The target is a PilZ domain-containing protein from Cytophagales, possibly just one domain of it.

Target sequence: MSFPTGGFFNIEKVVEIPYNLEYGGFRRLLLTGRVDFGIVKMGDILCIPLKSGMHYHQRIHGIQLMRDQLNEATPDNNTVSLVFRSPEVKTEDIKTDLAYVMPLAY

Its site combines strands, rich in aromatic and acidic side chains, with loops near both ends of the chain. A 90-residue minibinder, our first working design, meets this surface with helices 3 and 4.

Starting binder: DRPEREATQALLDNGLAPADARRLGREMRRYARRIRRPGGRDPRRVARLANQLRYRLHMALSASPLTKERKRIIIKKFARVLSAVLAEVA

This is the structural model for those sequences.
């Protein structure tokens, strides 16, 4: 069993999927980009840079590669989307910069 | 001889602000000192300390006007120093 490693996620695109009762009823935030270092795992907390200079922390609810759901992503997976449910920030407040992945295992 | 001693200059050479480079260099030396002590090589503790150090790097990079490409280079060099410190202790 490897010990948890943090990571750096390069945010390239911010997408909001609005509330839709037909598809589960949750407003969702997708951060599309690449893992530049380390590993991103389901349940990790992403430290997301805001344009204000503050940081927004939220648990990763999903990792998508095209139509596939992943339990983890590394630099080898190229472009993936990190999915967040019911975000407490607006998409326009998010800085398209590096985010830090905080592992949960401790 | 001791890879953590090169951290400050490596960060400076790649454009990180002097105050941040010096602070992160001090933190890297502190990390190295802690994992060299008896019982300091506990894998869970080493991972926690390394993650704390990477988080501090993130905060410095986030505040920096450097390009994402330069930040990615800094991340790689910083990671190499971390790995070298751990390899030396092992």
């Amino acid at each position: 069993m490897s010990f948890p490693t943090g990571g750096f996620f390069n945010i390239e695109k911010v997408v909001e999927i609005p509330y839709n009762l037909e598809y589960g009823g949750f407003r969702r935030l997708l951060l599309t980009g690449r893992v530049d270092f380390g590993i991103v795992k389901m349940g990790d907390i992403l430290c997301i840079p805001l344009k204000s200079g503050m940081h927004y922390h939220q648990r990763i609810h999903g990792i998508q590669l095209m139509r596939d759901q992943l339990n983890e992503a590394t630099p080898d997976n190229n472009t993936v989307s990190l999915v967040f449910r019911s975000p407490e920030v607006k998409t326009e407040d998010i800085k398209t910069d590096l985010a830090y992945v905080m592992p949960l295992a401790y | 001889d001791r890879p953590e001693r090169e951290a400050t200059q490596a960060l400076l050479d790649n454009g990180l602000a002097p105050a941040d480079a010096r602070r992160l260099g001090r933190e890297m030396r502190r990390y190295a000192r802690r994992i060299r002590r008896p019982g300091g090589r506990d894998p869970r503790r080493v991972a926690r300390l390394a993650n704390q150090l990477r988080y501090r790097l993130h905060m410095a990079l986030s505040a920096s006007p450097l390009t994402k490409e330069r930040k990615r280079i800094i991340i790689k060099k910083f990671a190499r120093v971390l790995s070298a410190v751990l390899a030396e202790v092992a």

All structures and binding effects here are computed, and only experiments could confirm them. Residues belong to the binder unless marked as the target's.

## Design 1

Problem: What happens with L57→I on helix 3, plus K68→E and K71→L on helix 4?

Solution: Computed binding goes far down, and no reliable complex emerges. K68 originally hydrogen-bonds to target N10 and I11, while K71 forms a salt bridge with target D97. Removing two positive charges and adding a negative one near that aspartate probably hurts.

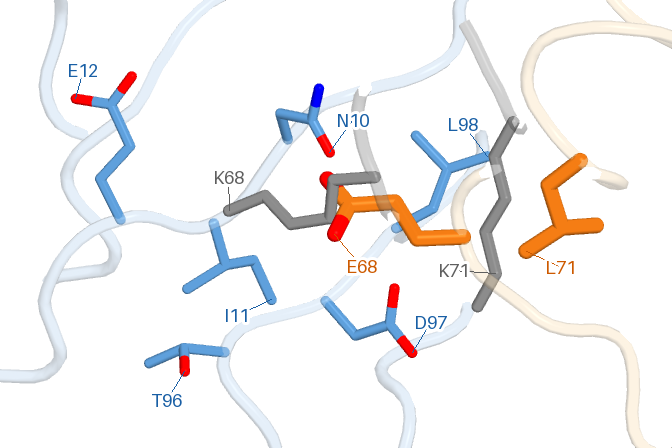
K68→E and K71→L near target N10, I11 and D97, with old side chains gray, new ones orange and target residues blue. These views use one predicted model apiece and draw its polar contacts as dashes; the description keeps to bonds found in a majority of the models.

## Design 2

Problem: How do N51→M and M59→W on helix 3 fare with A79→I on helix 4?

Solution: Computed binding goes down. Methionine cannot reproduce N51's side-chain hydrogen bonds to target P4, G6 and Y100. W59 and I79 keep their predecessors' partners, target H55 and F37 respectively. No mutation can be blamed individually.

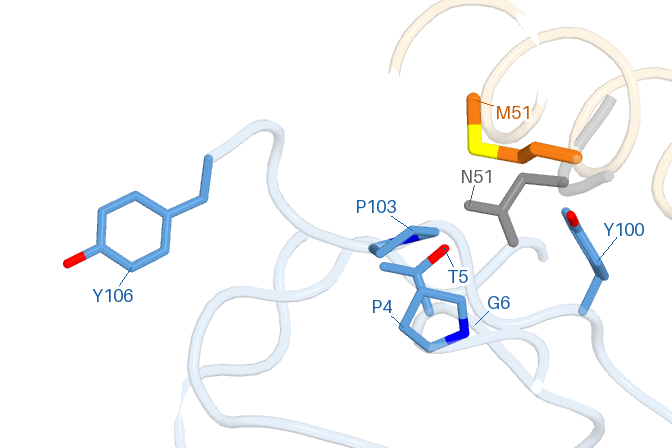
N51→M near target P4, G6 and Y100.

## Design 3

Problem: What do R44→E, R48→K and N51→D do on helix 3?

Solution: Computed binding holds about level, and the working design stays. E44 lets go of target F3, suggesting that contact is dispensable. K48 still rests against target Y106, and D51 retains the hydrogen bonds to target Y100.

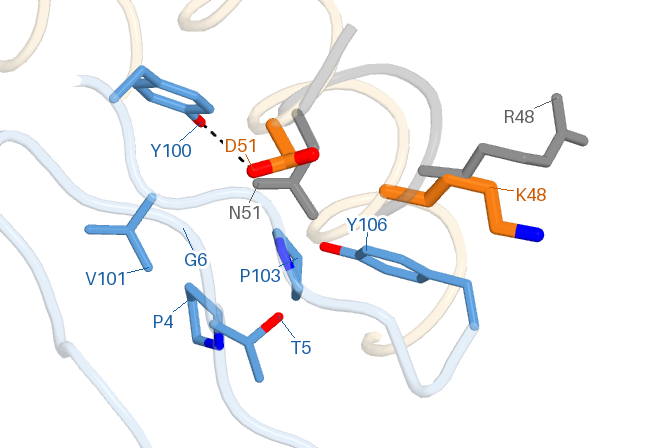
N51→D and R48→K near target Y100, P103 and Y106.

## Design 4

Problem: What about L57→I alone?

Solution: Down goes computed binding. Leucine only grazes target F8, and isoleucine makes no lasting contact. Nearby Y55 also loses target C47 and M102, so isoleucine's branch near the backbone may shift how helix 3 sits.

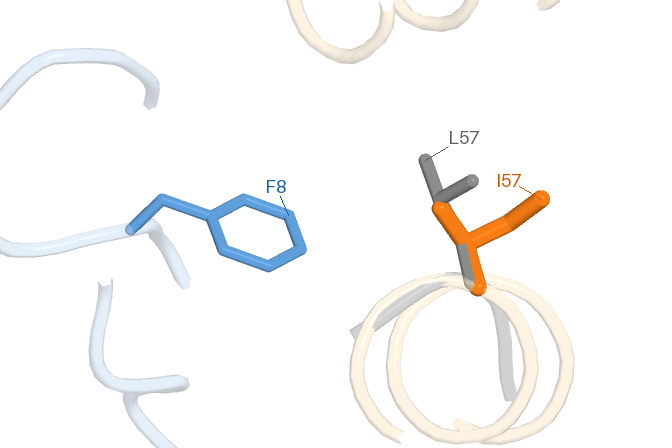
L57→I beside target F8.

## Design 5

Problem: Where do R44→K and S62→Q on helix 3, with R72→K on helix 4, take us?

Solution: Computed binding drops sharply. K44 loses target F3, while K72 preserves the salt bridge to target D36. Q62 trades serine's hydrogen bond with target H55 for packing and a bond to the target's M54 backbone. The longer side chain may fit poorly, though the contacts leave the cause open.

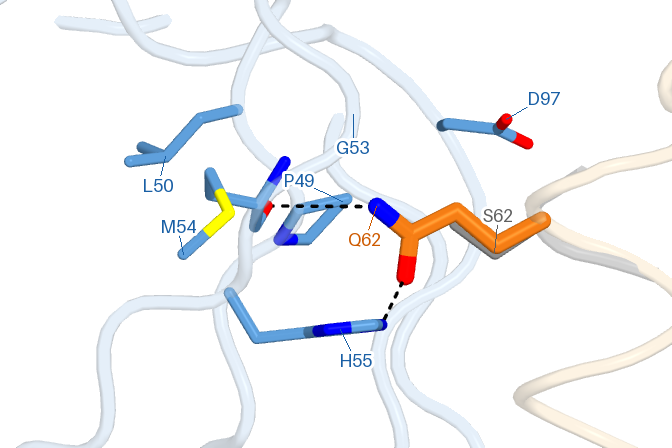
S62→Q near target P49, M54 and H55.

## Design 6

Problem: Which way does I75→F on helix 4 move computed binding?

Solution: Far down. Both side chains lie against target F8 and F37, but Y55 now loses target C47, and R72 replaces K71 against target L98. Perhaps the rigid ring is too bulky and displaces its neighbours.

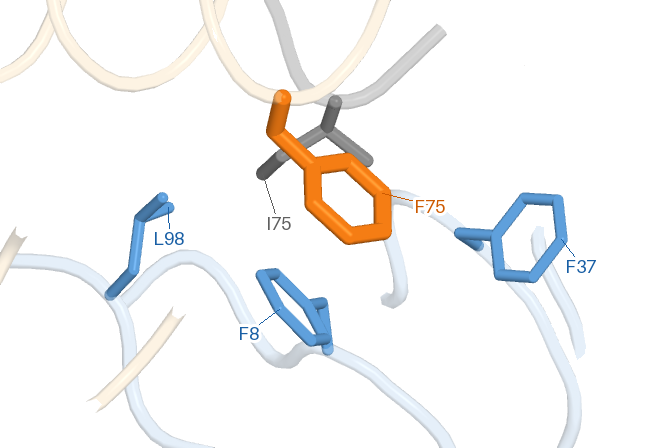
I75→F near target F8, F37 and L98.

## Design 7

Problem: What follows from L57→F, S62→D and K68→L, spread over both helices?

Solution: Computed binding falls steeply, leaving no dependable bound arrangement. Leucine cannot supply lysine's hydrogen bonds to target N10 and I11. Extra bulk near target F8, or a new charge beside target H55, could also contribute.

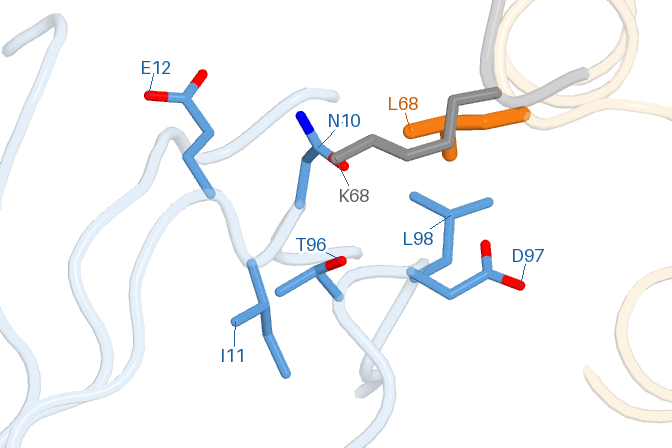
K68→L near target N10, I11 and D97.

## Design 8

Problem: Suppose helix 3 takes R54→Y and L57→F, and helix 4 takes I75→M. What then?

Solution: Computed binding goes far down, and the binder's placement becomes uncertain. The original residues meet the target's aromatic patch of F8, F37 and Y100. All three replacements can pack against rings, so shape may matter beyond hydrophobicity.

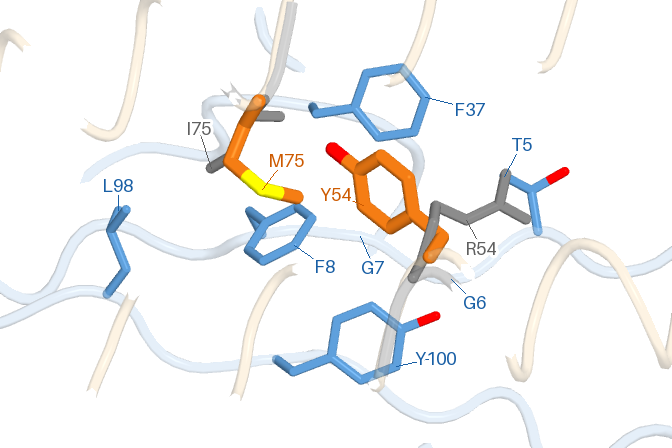
R54→Y and I75→M, laid onto the working design's pose, near target F8, F37 and Y100.

## Design 9

Problem: What is the effect of Y55→P within helix 3?

Solution: A large fall in computed binding, with no convincing complex. The tyrosine ring that lies against target C47, Y100 and M102 is gone. Proline also lacks the backbone hydrogen a helix needs, so it may distort helix 3.

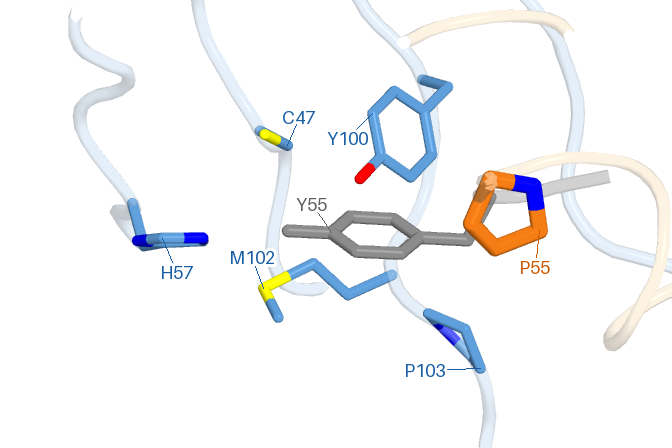
Y55→P near target C47, Y100 and M102.

## Design 10

Problem: How does the binder respond to R44→Y, K68→I and K71→W?

Solution: Its computed binding plunges, and its new contacts cannot be assigned. Hydrophobic side chains replace both lysines facing target N10 and D97. As in design 1, lost polar pairing is a plausible cause.

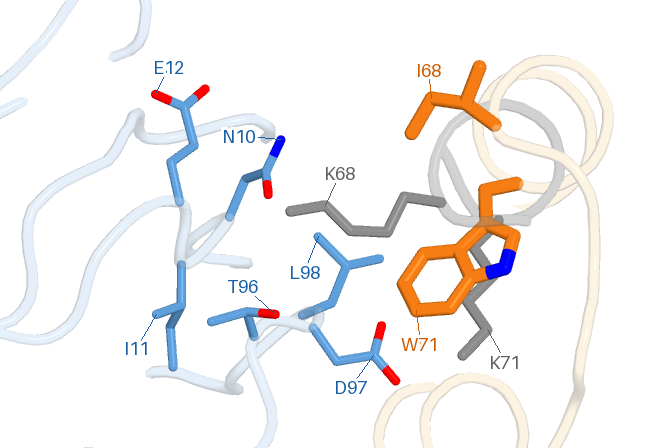
K68→I and K71→W, laid onto the working design's pose, near target N10 and D97.

## Design 11

Problem: What would you expect from R48→F and H58→V on helix 3, together with I75→Y?

Solution: Computed binding goes far down, without a trustworthy fit. Valine has less reach than H58, which touches target F8, A99 and Y100. Tyrosine also puts a ring at position 75, echoing design 6. Either could contribute.

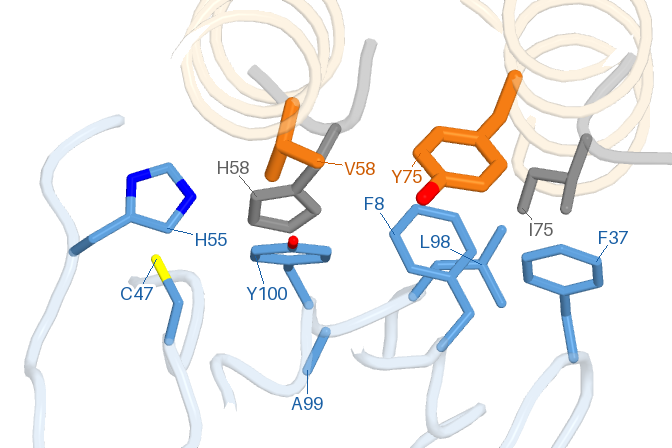
H58→V and I75→Y near target F8, F37 and Y100.

## Design 12

Problem: And R48→M, K68→N and R72→L?

Solution: They send computed binding sharply down. N68 still bonds to target N10 but misses target I11 and D97, and uncharged L72 forfeits the salt bridge to target D36. M48 merely brushes target Y106, and N51 loses several hydrogen bonds. New contacts elsewhere apparently do not compensate.

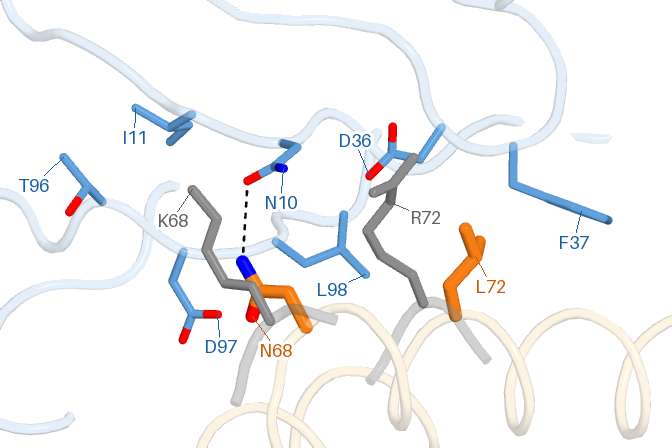
K68→N and R72→L near target N10, D36 and D97.

## Design 13

Problem: What does A79→M do on helix 4?

Solution: Computed binding goes up, and this becomes the working design. Alanine touches target F37, whereas methionine reaches target F8 and K76 takes up the contact with target F37. A long, flexible, nonpolar side chain seems to suit this aromatic patch.

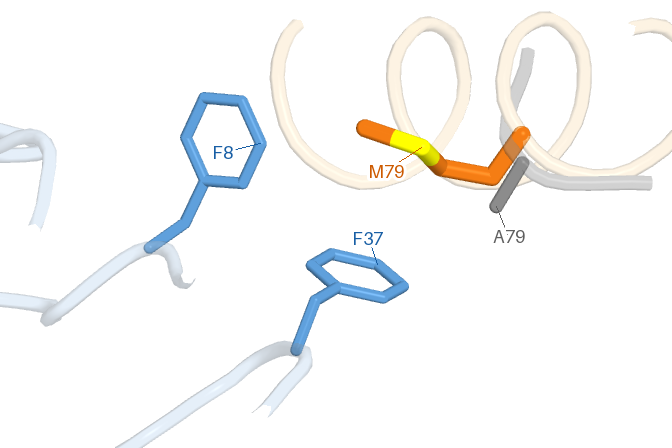
A79→M near target F8 and F37.

## Design 14

Problem: With M79 in place, what comes of A47→G, N51→I and H58→F on helix 3?

Solution: Computed binding rises, and all three join the working design. F58 keeps histidine's partners and adds target C47, H55 and L98. I51 gives up side-chain hydrogen bonds but nestles against target P4, P103 and Y106, retaining its backbone bond to target Y100. G47 loses target F3, which M79 now reaches. Fuller nonpolar packing probably explains the gain, though no mutation is isolated.

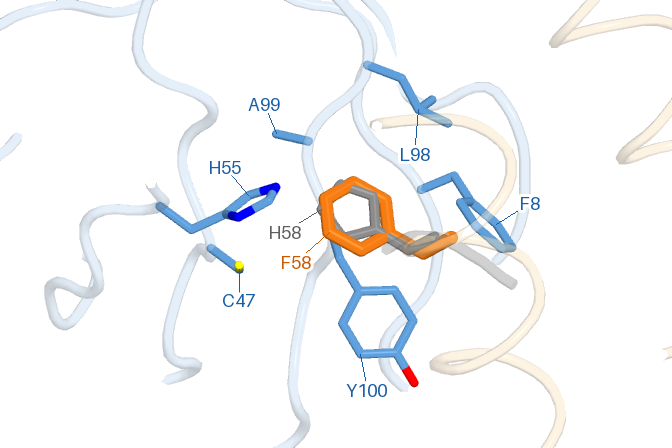
H58→F among target F8, C47, H55, L98 and Y100.

## Design 15

Problem: How does this working design take R48→K?

Solution: Computed binding is essentially unchanged, so R48 stays. Both side chains are positive and only skim target Y106, consistent with a peripheral position.

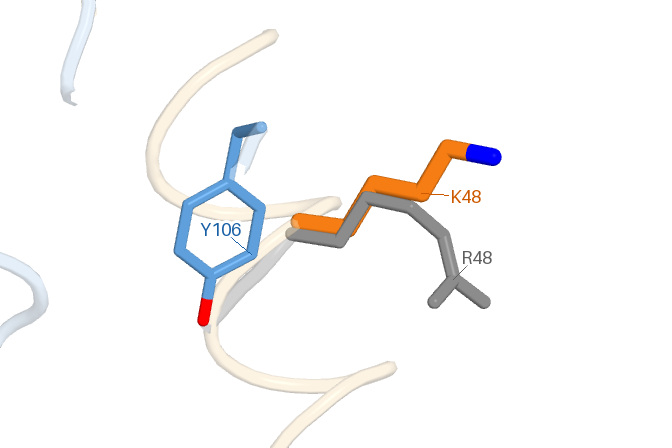
R48→K beside target Y106.

## Design 16

Problem: What results from G47→L and L61→F on helix 3, plus K68→D?

Solution: Computed binding goes far down, with no credible complex, so none is kept. Aspartate removes lysine's hydrogen-bond donor and may repel target D97. The larger L47 and F61 might also crowd target P4 and L98, respectively.

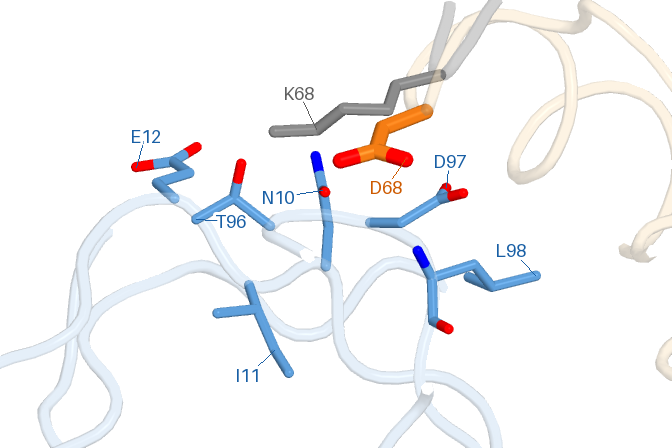
K68→D, laid onto the working design's pose, near target N10, I11 and D97.

## What the target wants

The best is design 14, carrying A47→G, N51→I, H58→F and A79→M, with computed binding far above the start.

Final binder: DRPEREATQALLDNGLAPADARRLGREMRRYARRIRRPGGRDPRRVGRLAIQLRYRLFMALSASPLTKERKRIIIKKFMRVLSAVLAEVA

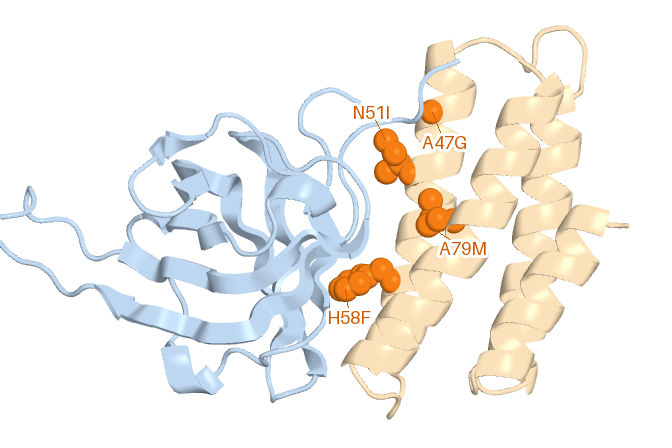
The final complex, with the target pale blue, the binder pale orange and side chains that differ from the start as orange spheres.

The predictions favor a closely fitted nonpolar centre: F58 among target F8, L98 and Y100, I75 and flexible M79 against target F8 and F37, and Y55 on target Y100. Alongside G47 and F58, they also favor nonpolar I51 against the target's loop prolines.

Around that centre, they favor keeping small, polar S62 at target H55, K68 at target N10 and I11, and positive K71 and R72 opposite target D97 and D36, although this evidence comes entirely from combined mutations. Position 48 accepts either arginine or lysine. The predictions argue against proline at 55, isoleucine at 57, an aromatic ring at 75, and stripping positive charge from helix 4.